Reshaping a minibinder against a Phaeodactylibacter nucleotidyltransferase domain

The binder in this study covered a short, mostly helical strip on the surface of a nucleotidyltransferase domain-containing protein from Phaeodactylibacter sp. The strip had aromatic rings at one end, isoleucines among charged and polar side chains in the middle, and a lysine and a threonine at the other end. All structures here were computed, and every verdict on binding was a prediction drawn from scoring a modeled interface, with nothing measured.

The target sequence was: MVTQQTAIKTAKEFVTAIRAKGFNLNKAIVFGSFVRDEQRQWSDIDLALVADEFIGVGYFDSRFFIDIKISDKKYTPIETHTFPTEYFETGDPFIEEIKKTGIEL

The starting design, a 67-residue minibinder, was: DEEEEDEEFKREALDEFERMWRENFRKLVEALRSSGLSPEALRRIVERGEREFREFMRRLRERLLRR

Two binder helices lay along the strip. On the first, Phe9 rested against target Lys73, while Lys10, Ala13 and Leu14 gathered around target Ile70. Phe17 met target Ile66, and Met20, Trp21 and Asn24 surrounded target Tyr59. The second helix supplied Phe56, Leu60, Arg63 and Leu64. Each mutant was compared with the reference, the best design so far, which at first was this starting sequence. All substitutions were in the binder.

The first mutant changed phenylalanine 9 to histidine and leucine 60 to methionine, and came out far behind in the prediction. Phe9 had lain against target Lys73, and Leu60 against target Ile66 and Asp67. A more polar ring and a more flexible chain may have loosened that packing, but the mutant could not be placed reliably on the target, so its new contacts were unknown.

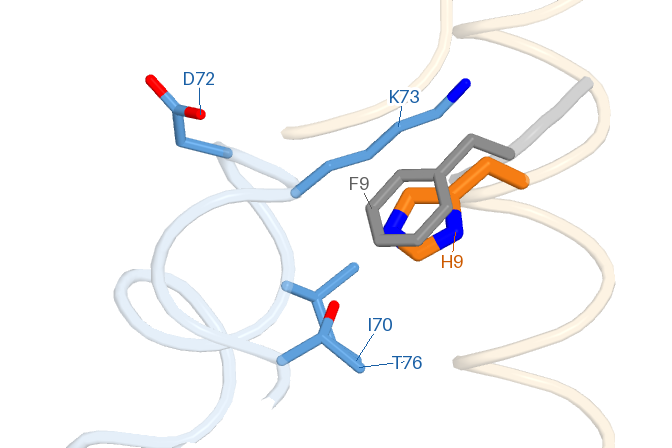
Phenylalanine 9 to histidine, with the old side chain in gray, the new one in orange, and target Ile70, Asp72, Lys73 and Thr76 in blue. Dashes in these pictures mark polar contacts in a single prediction; a bond that most other predictions lack is treated as absent in the text.

Changing tryptophan 21 to methionine and leucine 64 to histidine was expected to reduce affinity greatly. Trp21 had offered a broad ring to target Tyr59, and Leu64 had covered target Asp67, Ile70 and Ser71. No dependable bound structure emerged, though the loss of nonpolar surface at two separate places was a plausible cause.

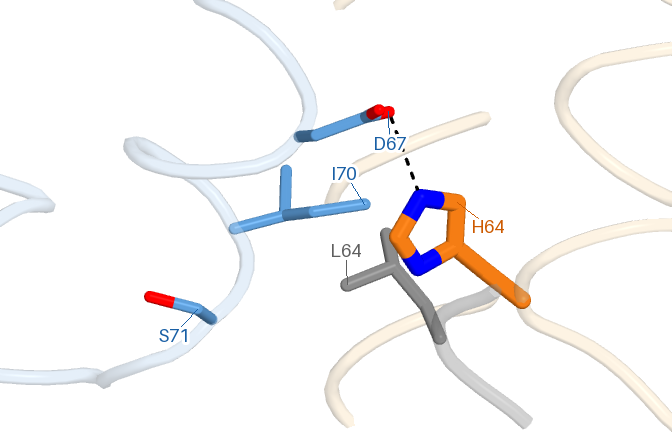
Leucine 64 to histidine, beside target Asp67, Ile70 and Ser71.

A mutant pairing phenylalanine 9 to tyrosine with lysine 10 to glycine was far inferior by the score. The old residues had touched target Lys73, Ile70 and Ser71, and the new arrangement was uncertain. Glycine offers no side chain for packing and tends to destabilize helices, which made it the likelier culprit, although the pair did not separate the two effects.

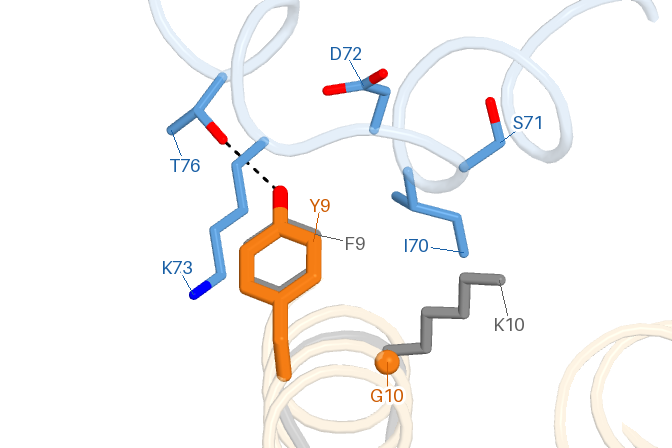
Phenylalanine 9 to tyrosine and lysine 10 to glycine, near target Ile70, Ser71, Lys73 and Thr76.

On the second helix, phenylalanine 56 to methionine and arginine 63 to tyrosine came out far behind in the prediction. Phe56 had leaned on the target's own Arg63 and on its Ile66, while binder Arg63 had formed a salt bridge with target Asp67. The model settled on no trustworthy placement, but a neutral tyrosine could not have preserved that charge pair.

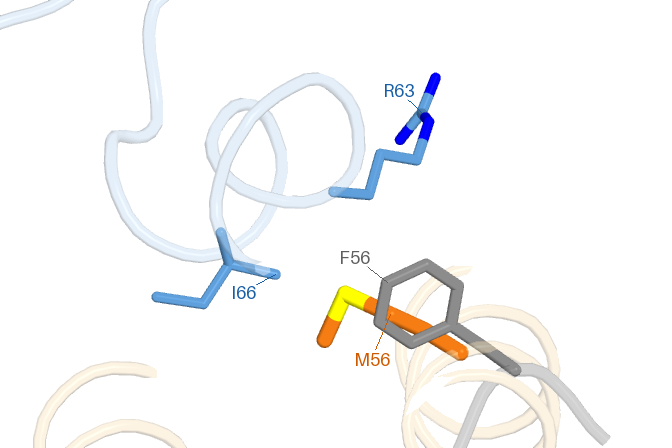
Phenylalanine 56 to methionine, next to target Arg63 and Ile66.

With lysine 10 to tyrosine and phenylalanine 56 to arginine, a large reduction in affinity was expected. How this mutant sat on the target was unclear. In the earlier arrangement, the new arginine would have brought a positive charge near target Arg63, and the tyrosine would have put a rigid ring where a flexible chain had met target Ile70 and Ser71.

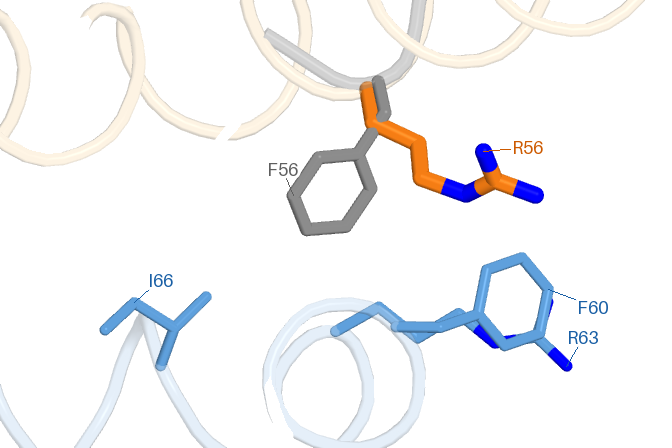
Phenylalanine 56 to arginine, with the mutant overlaid on the earlier design's pose, near target Phe60, Arg63 and Ile66.

The next mutant combined methionine 20 to leucine, asparagine 24 to glutamine, leucine 28 to asparagine and phenylalanine 56 to tyrosine. By the score it was far inferior. The first three altered the surroundings of target Tyr59, and the fourth added a hydroxyl to the ring that had met target Arg63 and Ile66. Without a credible bound structure, no single substitution could be blamed.

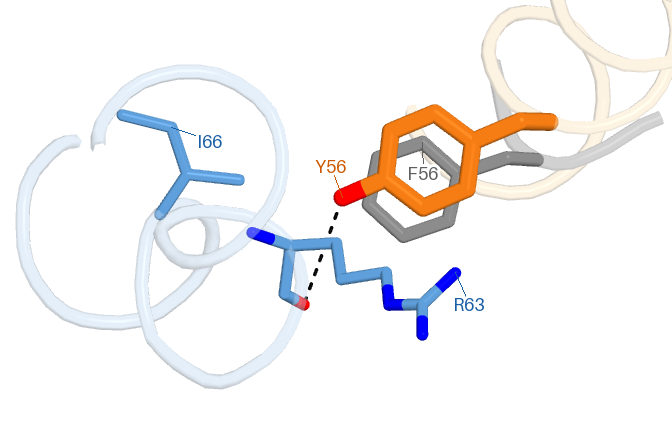
Phenylalanine 56 to tyrosine, alongside target Arg63 and Ile66.

Lysine 10 to isoleucine, together with asparagine 24 to valine, finished far behind in the prediction. Val24 kept the contact with target Tyr59 and added target Phe60. Ile10, however, only grazed target Ile70, and both it and binder Leu64 lost touch with target Ser71. The short, branched isoleucine may have lacked the reach of lysine, whose long hydrocarbon stem can serve as packing surface.

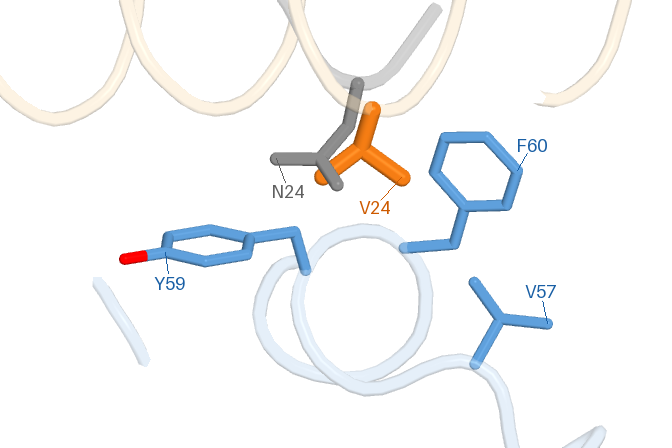
Asparagine 24 to valine, with target Val57, Tyr59 and Phe60.

Leucine 28 to histidine, together with glycine 49 to valine, came out ahead in the prediction. On the first helix, Leu28 had only brushed target Tyr59, whereas His28 formed a hydrogen bond to it, and binder Phe25 now settled against the same tyrosine. Histidine can donate or accept a hydrogen bond, which suits a tyrosine partner. Val49, like the glycine before it, made no consistent target contact, but it may have stiffened the second helix, so the credit could not be divided. Both substitutions were carried forward in the new reference.

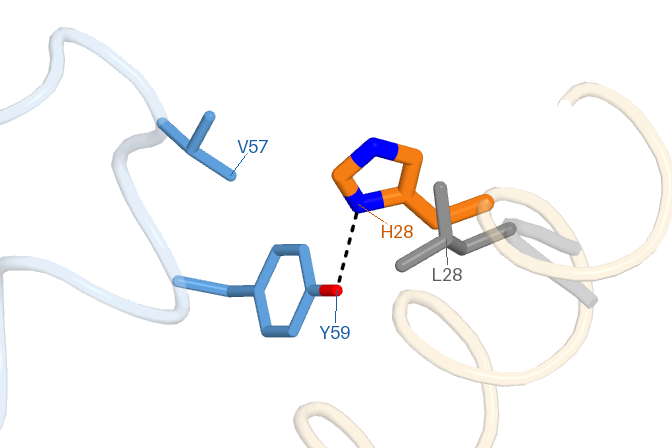
Leucine 28 to histidine, near target Val57 and Tyr59.

From that reference, leucine 14 to alanine, phenylalanine 17 to leucine, histidine 28 to phenylalanine and phenylalanine 56 to leucine were together expected to reduce affinity sharply. Three of these shrank side chains that had covered target Ile70 or Ile66, and Phe28 lacked the ring nitrogens for a hydrogen bond to target Tyr59. Either loss could have mattered, but the modeled complex was too uncertain to tell.

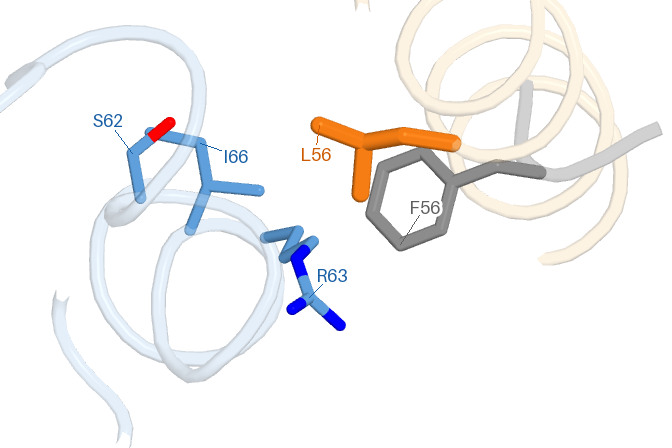
Phenylalanine 56 to leucine, beside target Ser62, Arg63 and Ile66.

Changing tryptophan 21 to phenylalanine and phenylalanine 25 to methionine gave a mutant that was inferior by the score. Phe21 still met target Tyr59 and also reached target Phe60, and His28 gained packing against Tyr59, but Met25 scarcely touched it. The added contacts apparently did not make up for the smaller aromatic surface around that tyrosine.

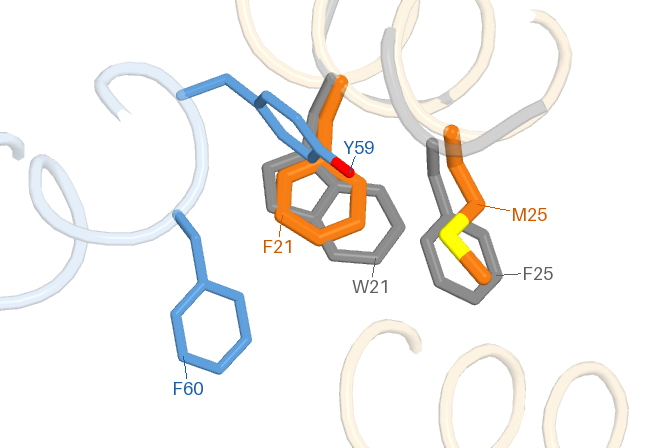
Tryptophan 21 to phenylalanine and phenylalanine 25 to methionine, with target Tyr59 and Phe60.

Another mutant carried glutamate 7 to arginine, phenylalanine 9 to tyrosine, phenylalanine 17 to tyrosine and asparagine 24 to lysine, all on the first helix. It was superior by the score. Tyr9 stayed against target Lys73 and added a hydrogen bond to target Thr76. Tyr17 kept target Ile66 while gaining both packing and a hydrogen bond with target Ser62. Lys24 lay against target Tyr59 as the asparagine had, and position 7 had no lasting target contact before or after.

The tyrosines offered the most natural explanation, since each retained a ring's packing while bringing a hydroxyl to a polar neighbor, but neither was tested alone. The presence of Tyr9 here also strengthened the earlier suspicion of Gly10. All four substitutions passed into the new reference.

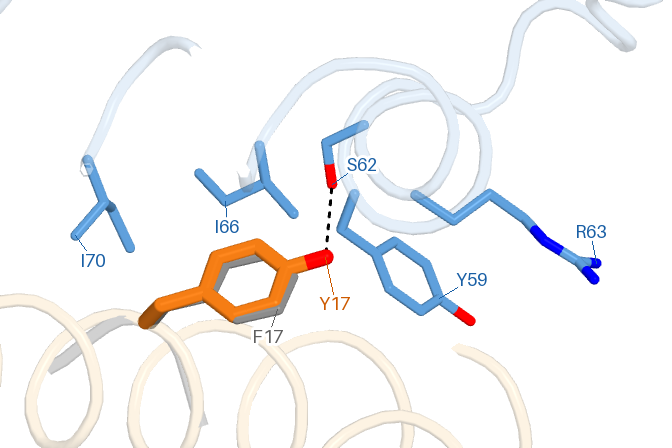
Phenylalanine 17 to tyrosine, among target Tyr59, Ser62, Arg63, Ile66 and Ile70.

Lysine 24 to methionine, phenylalanine 25 to methionine, arginine 63 to tyrosine and leucine 64 to arginine left the next mutant far behind in the prediction. It gave up a ring beside target Tyr59, the charge that paired with target Asp67, and a nonpolar side chain on target Ile70 and Ser71. No reliable structure showed what replaced those contacts.

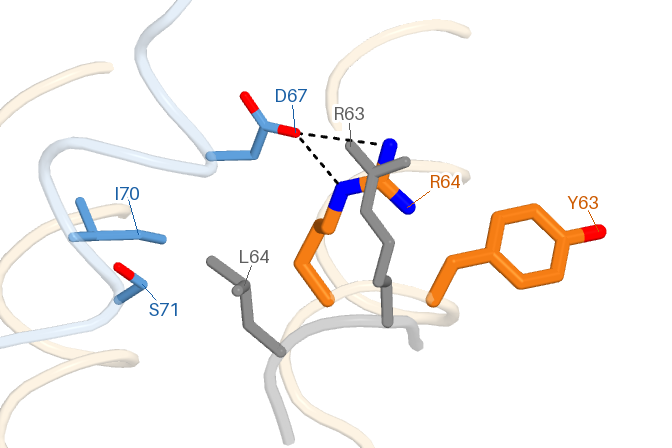
Leucine 64 to arginine and arginine 63 to tyrosine, near target Asp67, Ile70 and Ser71.

The combination of lysine 10 to glutamate, tryptophan 21 to tyrosine, lysine 24 to arginine and arginine 63 to glutamate was expected to reduce affinity greatly. Tyr21 and Arg24 held on to target Tyr59, with Tyr21 also reaching target Phe60, while Glu10 kept target Ile70 but lost Ser71. Glu63 lost the salt bridge to target Asp67 and may have been repelled by it. A new salt bridge between binder Asp6 and target Lys73 was evidently not enough to compensate.

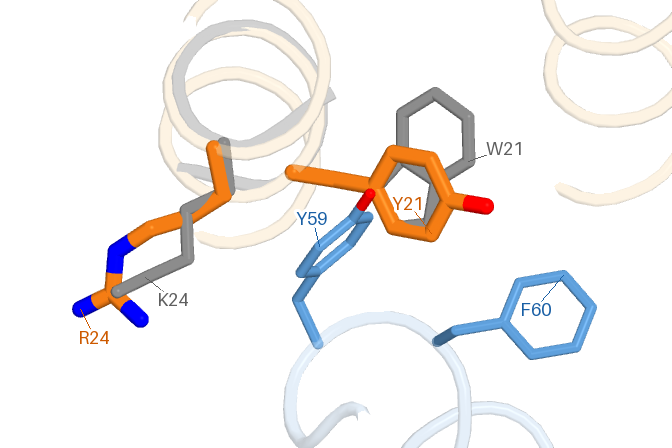
Tryptophan 21 to tyrosine and lysine 24 to arginine, beside target Tyr59 and Phe60.

With tyrosine 9 to glutamate and leucine 60 to phenylalanine, the design was far inferior by the score. Glu9 hardly reached target Lys73 despite their opposite charges, and the hydrogen bond to target Thr76 disappeared. The new phenylalanine spread over target Ile66, Asp67 and Ile70, where the reference's leucine had met only Asp67, and His28 picked up target Val57. Losing the ring at position 9 may have outweighed these gains, or the larger residue at 60 may have crowded the interface.

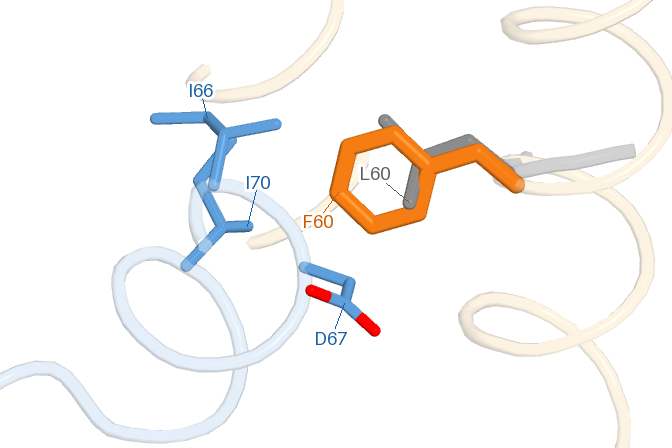
Leucine 60 to phenylalanine, with target Ile66, Asp67 and Ile70.

Lysine 24 to arginine and leucine 60 to isoleucine came out about level in the prediction, and the reference was kept. Arg24 still lay against target Tyr59 and Ile60 against target Asp67, which binder Leu64 now touched as well. Both substitutions preserved charge and approximate size, probably the reason they were tolerated.

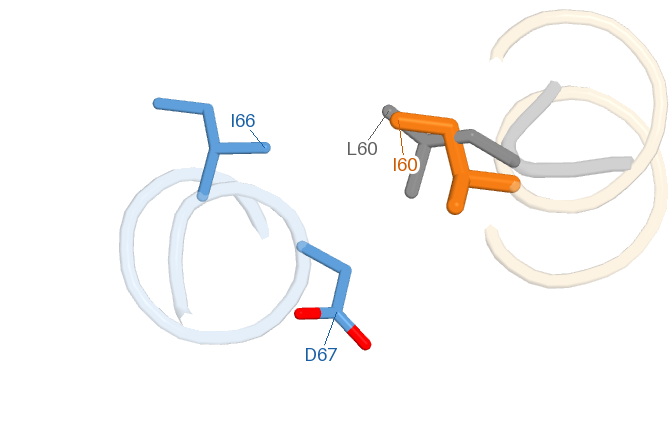
Leucine 60 to isoleucine, next to target Ile66 and Asp67.

A mutant with lysine 10 to arginine, alanine 13 to glycine, leucine 14 to isoleucine and phenylalanine 56 to tryptophan fell far behind in the prediction. Gly13 almost lost the contact that alanine had made with target Ile70, but Arg10, Ile14 and Trp56 kept their predecessors' partners. The contacts therefore explained little of so large a drop. Glycine and isoleucine may also have weakened the first helix.

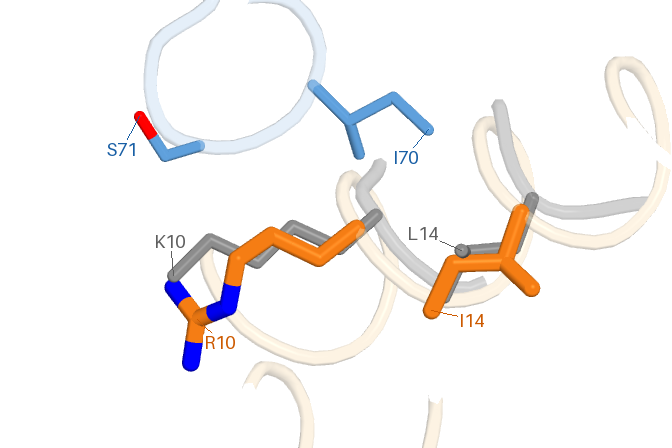
Lysine 10 to arginine and leucine 14 to isoleucine, near target Ile70 and Ser71.

The best design overall was thus the eleventh mutant, which was far superior to the start by the score and had a confidently modeled interface. It carried His28 and Val49 from the first gain, and Arg7, Tyr9, Tyr17 and Lys24 from the second.

Its sequence was: DEEEEDREYKREALDEYERMWREKFRKHVEALRSSGLSPEALRRIVERVEREFREFMRRLRERLLRR

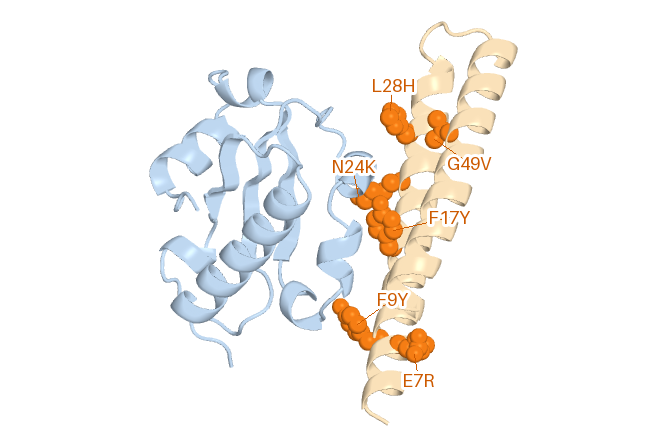
The whole final complex, with the target in pale blue, the binder in pale orange and the side chains that differ from the start as orange spheres.

Against this target, the predictions favored packing along the whole strip, supplemented by well-placed hydrogen bonds. Target Tyr59 was best served by aromatic Trp21 and Phe25, a hydrogen-bonding His28, and a long lysine or arginine at binder position 24. Tyrosines at binder positions 9 and 17 covered target Lys73 and Ile66 while bonding to target Thr76 and Ser62. Around target Ile70, the preferred set remained Lys10, Ala13, Leu14 and Leu64. The second helix did best with phenylalanine at 56, leucine or isoleucine at 60, and an arginine at 63 to pair with target Asp67.

The warnings were less certain position by position, because substitutions always came in groups. Still, every mutant that replaced binder Lys10, Phe56 or Arg63 fell far behind, as did those that put glycine in the first helix, and new contact with target Phe60 never accompanied a gain. The predictions favored keeping the existing rings and the salt bridge, and adding polar groups where the target had a partner within reach.